Student: The target is the regulatory protein TetR from Frankiaceae.

Target sequence: MGTLADVSGGVQTGSLRDDLVAWLNTVRRHSIQTLSGRIMPRLLAEKEDHPDLFETYRRQVMVPARDRVGMLLRDGIVSGELCPDIDIEMIIDMLIGSVAYWQYTGHSRDVSGSRVTGVVDTVLRGIRRRSGPGAAGVSATG

Starting nanobody, numbered sequentially along its chain: QVQLQESGGGLVQAGGSLRLSCAASGSISSIYSYGWYRQAPGKQREFVAISDRRGTNYAGSVKGRFTISRDNAKNTVYLQMNSLEPEDTAVYYCNVYVGSRDYWGQGTQVTVSA

Predicted structure:
Amino acid sequence: MGTLADVSGGVQTGSLRDDLVAWLNTVRRHSIQTLSGRIMPRLLAEKEDHPDLFETYRRQVMVPARDRVGMLLRDGIVSGELCPDIDIEMIIDMLIGSVAYWQYTGHSRDVSGSRVTGVVDTVLRGIRRRSGPGAAGVSATG
Amino acid sequence: QVQLQESGGGLVQAGGSLRLSCAASGSISSIYSYGWYRQAPGKQREFVAISDRRGTNYAGSVKGRFTISRDNAKNTVYLQMNSLEPEDTAVYYCNVYVGSRDYWGQGTQVTVSA
Repeated sequence: MGTLADVSGGVQTGSLRDDLVAWLNTVRRHSIQTLSGRIMPRLLAEKEDHPDLFETYRRQVMVPARDRVGMLLRDGIVSGELCPDIDIEMIIDMLIGSVAYWQYTGHSRDVSGSRVTGVVDTVLRGIRRRSGPGAAGVSATG
Repeated sequence: QVQLQESGGGLVQAGGSLRLSCAASGSISSIYSYGWYRQAPGKQREFVAISDRRGTNYAGSVKGRFTISRDNAKNTVYLQMNSLEPEDTAVYYCNVYVGSRDYWGQGTQVTVSA
């Protein structure tokens, strides 16, 4: 019984941030530790040459990973933590794309968990609902 | 794989009510979340309402006036709009999240006259 299965649907830390970090670290570890994860950038680049193989990878790997983070982001919209007009698929692409870019450029093994945290924090800064009644109008200075 | 069709829009006088429906085709028994957005001419698409298993959230401008719901037996999402104002005039879009994808309808026009 994998630790991944235990985290997949049931971990409720009360923190969207921590859940996103845990999820993106799972993506990062997959990209380093599995053959399918390591060849994924090439498979995507050549998908028209291998349509059946690409579709298998999409269904078995890409869809489940995207579904989990999509649920987390949607939960954040419903709770009011996230701006409700964010482009969920674009945000998922930004998160996964960071790992894919590290793979493509040969940096995957040099990337630490703190880099993952930095990506998540940067994205959240851009999509969290702005709160603070009056704060922007009061503290604004010319 | 999921197609959405909104209906129920139209012209209504201020203070009136409309109920929008969004019928879904395909396999929607596992809809994770569903929502409504709207877009007035020359403006960005604006959030109206969203719901999932944890709860429901509304834009401040419609809270107390609009109610989102669904009927799983009919594969349909609803938006009940009461006390309509001219500022509610827009094209209303249904949105569902199923199987890691967002699906959107083509929209239905709501026009609220003064």

All structures and outcomes here are computed, not measured in an assay.

Is the Y97D variant, edited in CDR3, predicted to be a poorer binder than the starting design?

Tutor: Yes, a far poorer one. The binder's Tyr97 rests against the target's helical residues Gly70 and Arg74, and with aspartate there is no reliable binding arrangement. An acid might seem a good partner for arginine, but it probably cannot replace the broad surface of a ring.

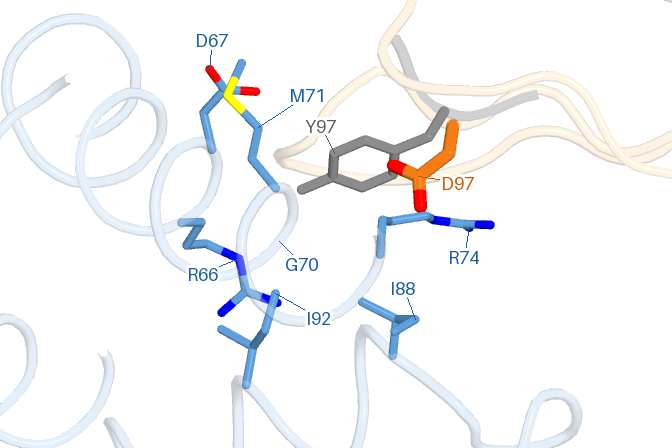
Y97D laid onto the earlier design's pose, with the old side chain gray, the new one orange and target residues, including Gly70 and Arg74, blue. These views use one predicted model apiece and draw its polar contacts as dashes; only those that persist from model to model count as bonds in the text.

Student: Is Y97H predicted to strengthen or weaken binding?

Tutor: Predicted to weaken it, though less than aspartate does. Histidine keeps a ring to offer the target's Gly70 and Arg74, yet the binder's placement becomes uncertain. This suggests that a smaller, more polar ring only partly replaces tyrosine.

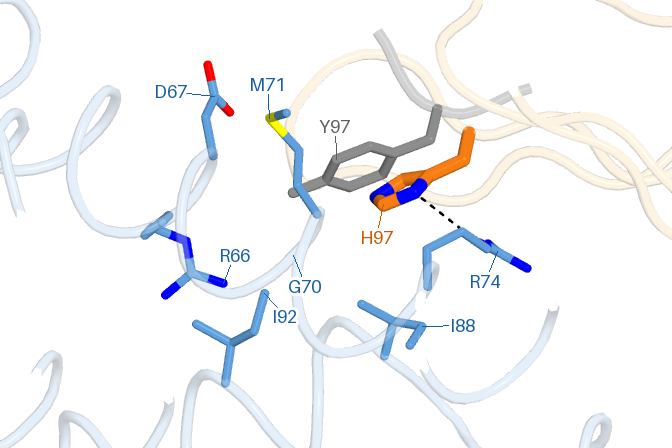
Y97H, with target residues Gly70, Met71 and Arg74.

Student: Would you label D102R, also in CDR3, a gain, a loss or neutral?

Tutor: A large predicted loss. The binder's Asp102 forms a salt bridge with the target's Arg74, while lying near the target's similarly charged Glu89. The arginine design has no dependable pose. Losing the bridge and bringing positive charges together probably outweighs any attraction to that glutamate.

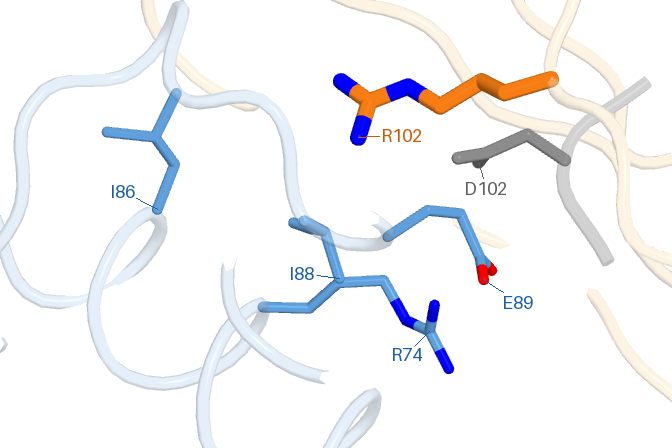
D102R, with target residues Arg74, Ile88 and Glu89.

Student: Is binding better after G55P in CDR2, or not?

Tutor: Not. It's predicted to be much worse. The binder's Gly55 only grazes the target's Val78, and the proline design cannot be placed reliably. So slight a contact doesn't explain the drop; the loop may need a backbone shape that glycine allows and proline forbids.

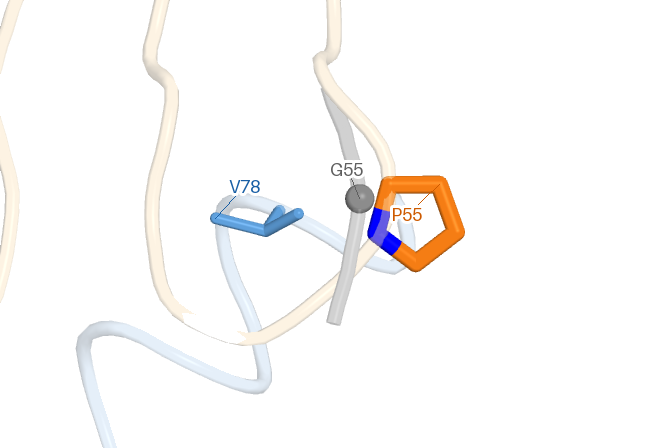
G55P laid onto the earlier design's pose, with target residue Val78.

Student: Is the S100L variant, in CDR3, a poorer binder than the running best?

Tutor: Yes, it is predicted to be poorer. The binder's Ser100 lies against the target's Asp67 and hydrogen-bonds to it through its own backbone. With leucine, no convincing complex emerges. A bulky, greasy side chain may fit badly beside that acid.

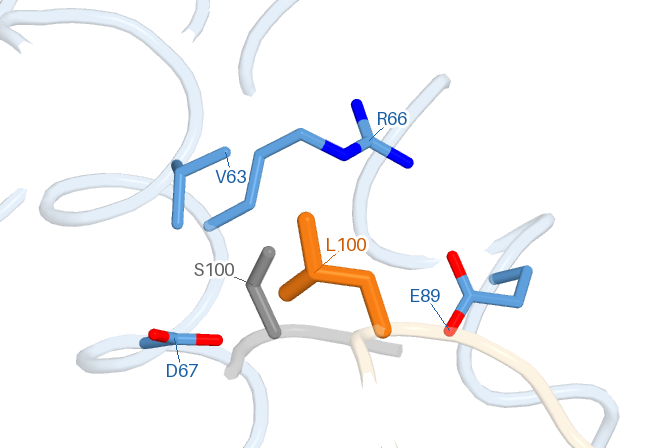
S100L, with target residues Val63, Arg66 and Asp67.

Student: Is G55W expected to strengthen or weaken binding?

Tutor: Expected to weaken it greatly. Tryptophan could in principle enlarge glycine's faint contact with the target's Val78, but the pose becomes unreliable. Since proline also fares badly, the position seems to need glycine's small size or backbone freedom.

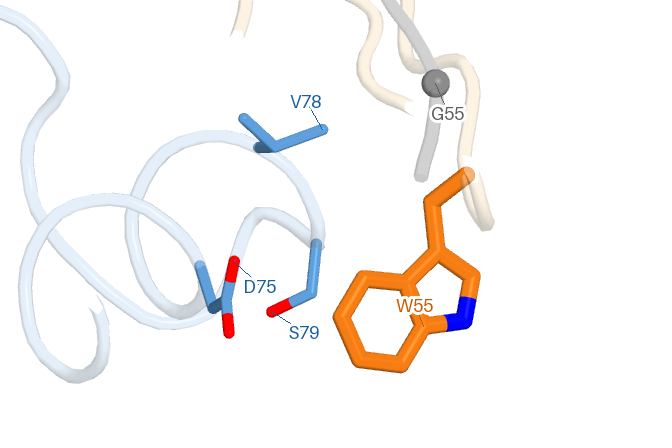
G55W, with target residues Asp75, Val78 and Ser79.

Student: Is D52F, in CDR2, a gain, a loss or neutral?

Tutor: A large computed loss. The binder's Asp52 touches the target's Val78 and sits near the target's Asp75. Phenylalanine would remove that pairing of like charges, yet it yields no trustworthy arrangement. The contacts don't explain this, though the ring may simply be too large.

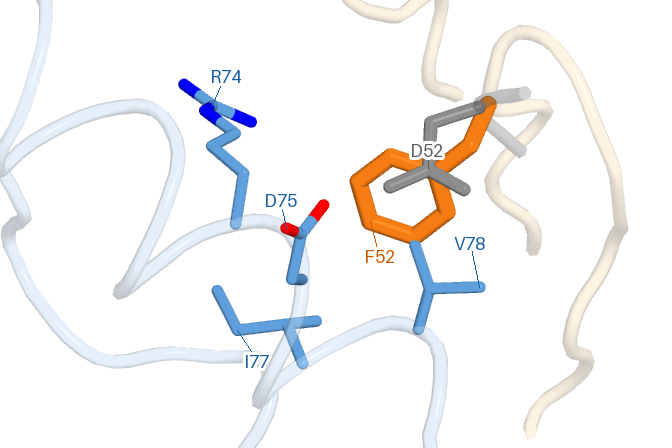
D52F laid onto the earlier design's pose, with target residues Asp75 and Val78.

Student: Is binding better after D102L, or not?

Tutor: Not. The prediction is far worse. Leucine cannot keep aspartate's salt bridge to the target's Arg74, and the binder's position is left in doubt. With a neutral replacement faring badly too, the acid itself appears to matter.

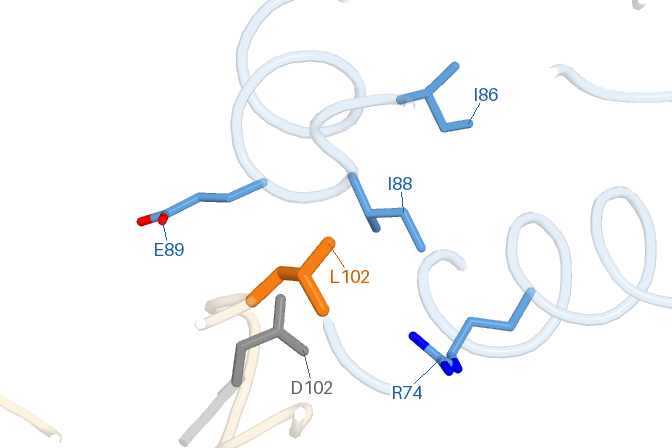
D102L, with target residues Arg74, Ile86 and Ile88.

Student: Is the S100G variant a poorer binder than the running best?

Tutor: No, it is predicted to be a better binder, and it becomes the running best. The binder's Gly100 keeps the backbone hydrogen bond to the target's Asp67 and gives up serine's packing there. The side chain seems dispensable, and removing it may let the loop settle more comfortably.

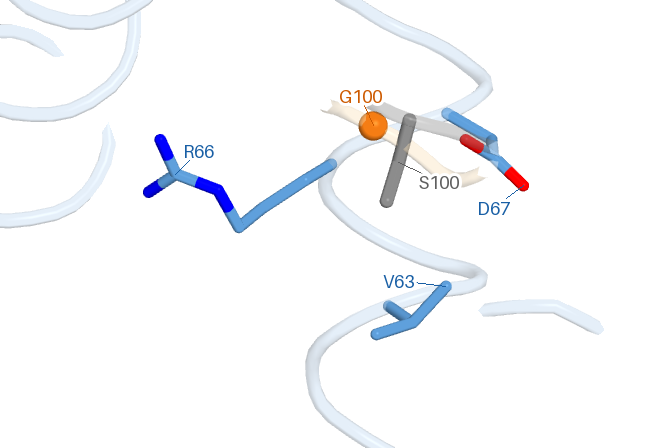
S100G, with target residues Val63, Arg66 and Asp67.

Student: With S100G carried forward, is D102E predicted to strengthen or weaken binding?

Tutor: Predicted to strengthen it, so this edit is kept too. Like aspartate, the binder's Glu102 makes a salt bridge with the target's Arg74 and a backbone hydrogen bond to the target's Glu89. It adds packing against the target's Ile88, and its like-charged neighbor on the target is now Asp87 instead of Glu89. Elsewhere, the binder's Tyr32 gains contact with the target's Asp75. The extra methylene probably supplies reach and nonpolar surface while preserving the charge.

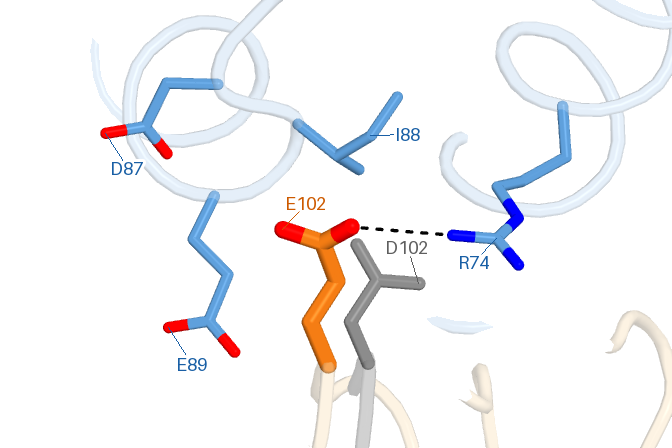
D102E, with target residues Arg74, Asp87, Ile88 and Glu89.

Student: How would you label S33Y in CDR1: gain, loss or neutral?

Tutor: A predicted loss. The binder's Ser33 both touches and hydrogen-bonds to the target's Arg74, whereas tyrosine only touches it. The pose also shifts. The binder's Tyr32 leaves the target's Asp75 for Asp67, and its framework Tyr37 loses a hydrogen bond to the backbone of the target's Pro84. Its framework Gln44 picks up the target's Pro84 and Asp85. Serine's lost hydrogen bond is a plausible cause, though much moves at once.

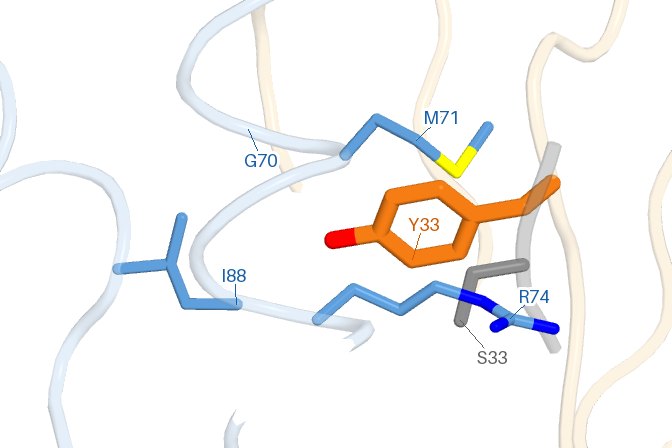
S33Y, with target residues Gly70, Met71 and Arg74.

Student: On the running best, with Gly100 and Glu102, is binding better after Y97D, or not?

Tutor: Not. Again it's predicted to be far worse. The binder's Tyr97 now lies against the target's Asp67, Gly70, Arg74 and Ile88, and hydrogen-bonds to the backbone of the target's Arg66. Aspartate gives no credible pose, so the retained edits apparently cannot make up for the missing ring.

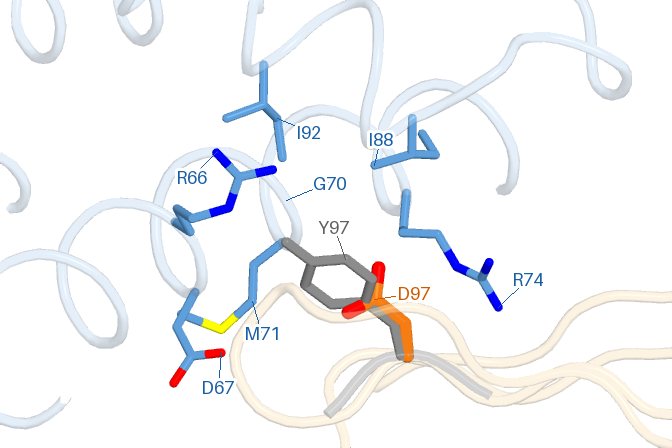
Y97D laid onto the earlier design's pose, with target residues Arg66, Asp67, Gly70, Arg74 and Ile88.

Student: Is the R101F variant, in CDR3, a poorer binder than the running best?

Tutor: No, it is modelled as about equivalent, and the edit is not kept. The binder's Arg101 only brushes the target's Glu89. Phenylalanine leans on the target's Arg66 instead, while the binder's Glu102 gains packing against the target's Glu89. Added contact does not always bring a predicted benefit.

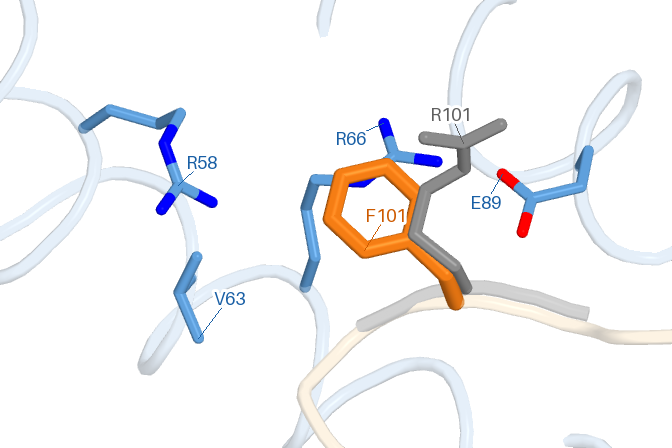
R101F, with target residues Arg66 and Glu89.

Student: Is G100M predicted to strengthen or weaken binding?

Tutor: Predicted to weaken it sharply. Glycine bonds to the target's Asp67 through its backbone, while the methionine design has no well-defined placement. Together with the leucine result, this suggests that the loop has little room here or needs glycine's flexibility.

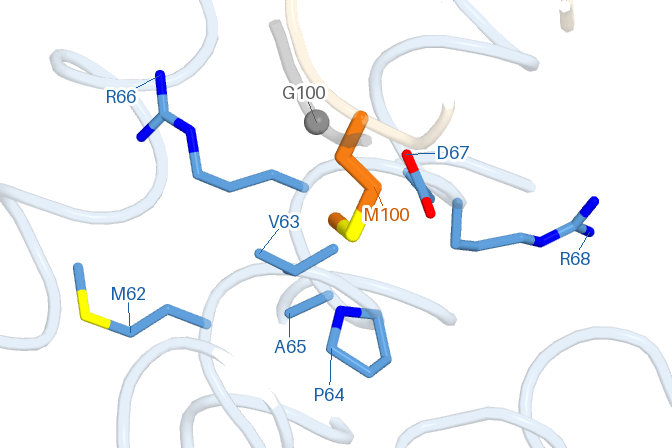
G100M laid onto the earlier design's pose, with target residues Val63, Arg66 and Asp67.

Student: Is Y97F a gain, a loss or neutral?

Tutor: A predicted gain, making this the running best. Without the hydroxyl, the hydrogen bond to the backbone of the target's Arg66 goes. On the target, the ring still meets Asp67 and Arg74, but trades packing against Gly70 and Ile88 for Arg66 and Ile92. A less polar ring may sit better among isoleucine and the carbon chains of the arginines.

The pose shifts too. The binder's Tyr32 moves from the target's Asp75 to Asp67, its Tyr37 loses the bond to the target's Pro84, and its Gln44 reaches the target's Pro84 and Asp85. The same changes accompany S33Y, so they alone cannot explain either outcome.

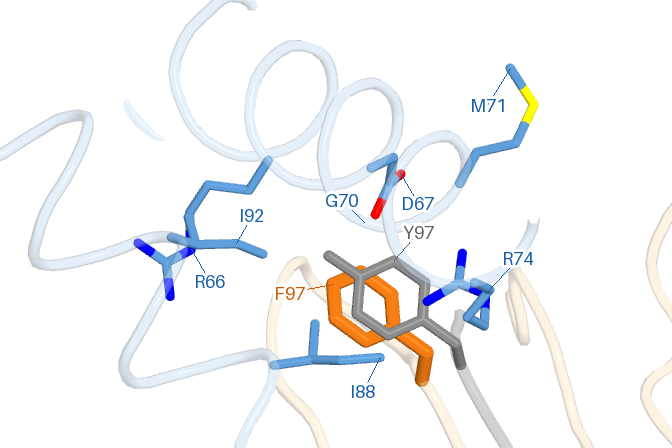
Y97F, with target residues Arg66, Asp67, Arg74 and Ile92.

Student: With Y97F carried forward, is binding better after S30N in CDR1, or not?

Tutor: Not better; predicted binding is essentially unchanged. Neither serine nor asparagine makes lasting contact with the target, which probably explains why this polar swap matters little. Serine stays.

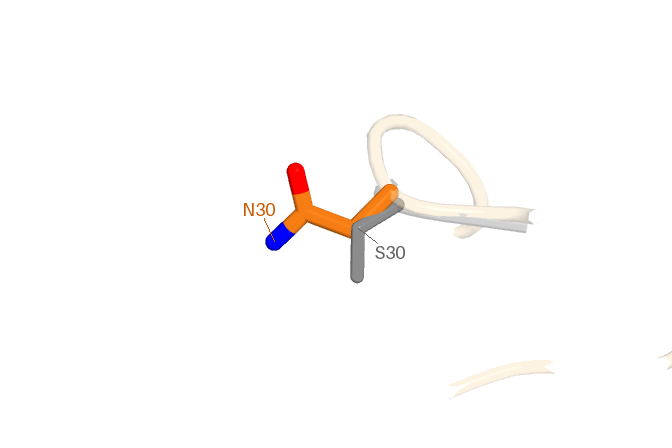
S30N, with no target residue close enough to be drawn.

Student: Is the V98A variant, in CDR3, a poorer binder than the running best?

Tutor: No, it is predicted to be about equivalent, and valine stays. Although next to the binder's Phe97, neither valine nor alanine engages the target consistently. A place in a binding loop does not guarantee a role at the interface.

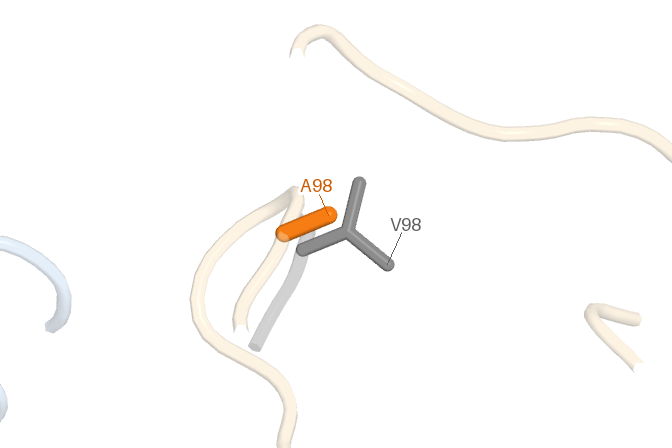
V98A, with no target residue near enough to be drawn.

Student: Is E102Y predicted to strengthen or weaken binding?

Tutor: Predicted to weaken it greatly. In the shifted pose, the binder's Glu102 no longer shows its salt bridge, but it touches the target's Ile88 and hydrogen-bonds to that residue's backbone. Tyrosine lies against the target's Ile88 and Glu89 without that bond. Packing apparently cannot replace the carboxylate's polar contact, even with the like charge near the target's Asp87 removed.

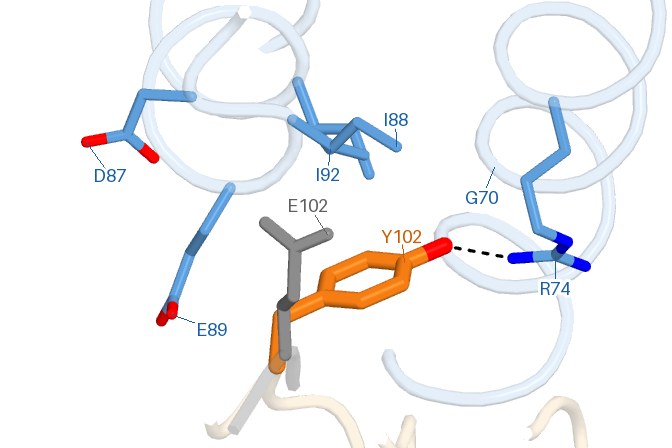
E102Y, with target residues Arg74, Asp87, Ile88 and Glu89.

Student: Which design is best overall?

Tutor: The one carrying S100G, D102E and Y97F. It is predicted to bind far better than the start, and its interface is modelled with confidence.

Final sequence: QVQLQESGGGLVQAGGSLRLSCAASGSISSIYSYGWYRQAPGKQREFVAISDRRGTNYAGSVKGRFTISRDNAKNTVYLQMNSLEPEDTAVYYCNVFVGGREYWGQGTQVTVSA

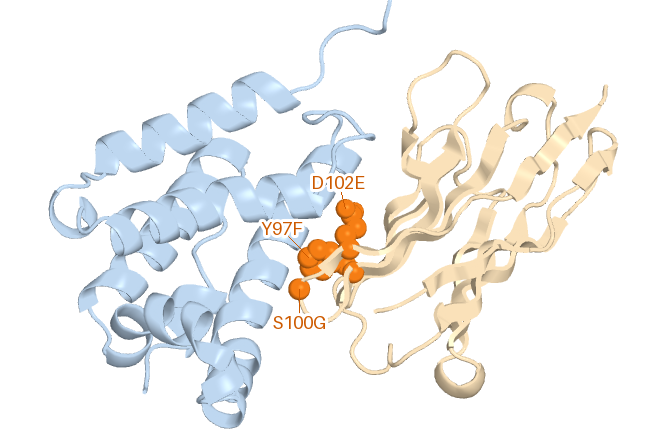
The whole final complex, with the target pale blue, the binder pale orange and the side chains that differ from the start as orange spheres.

Student: What does this target want from a binder?

Tutor: In the binder's CDR3, the predictions favor an aromatic ring at 97, with phenylalanine the best tried, against the target's Arg66, Asp67, Arg74 and Ile92. They favor glycine at 100, whose backbone ends up bonded to the target's Arg66, and an acid at 102, preferably glutamate, reaching the target's Ile88. In CDR1, they favor the small Ser33, hydrogen-bonded to the target's Arg74.

Other modelled contacts support these, though no edit tests them. The binder's Tyr32 and Arg54 meet the target's Met71, and Arg54 also forms a salt bridge with the target's Asp75. The binder's Phe47, Ile50 and Asn57 gather around the target's Val78, while its Gln44 and Arg45 hold the target's loop at Asp85.

The binder's positions 30, 98 and 101 tolerate the replacements tried, without benefit. The predictions disfavor smaller polar residues at 97, bulk at 33, 52 or 100, proline or tryptophan in place of Gly55, and removing the acid at 102.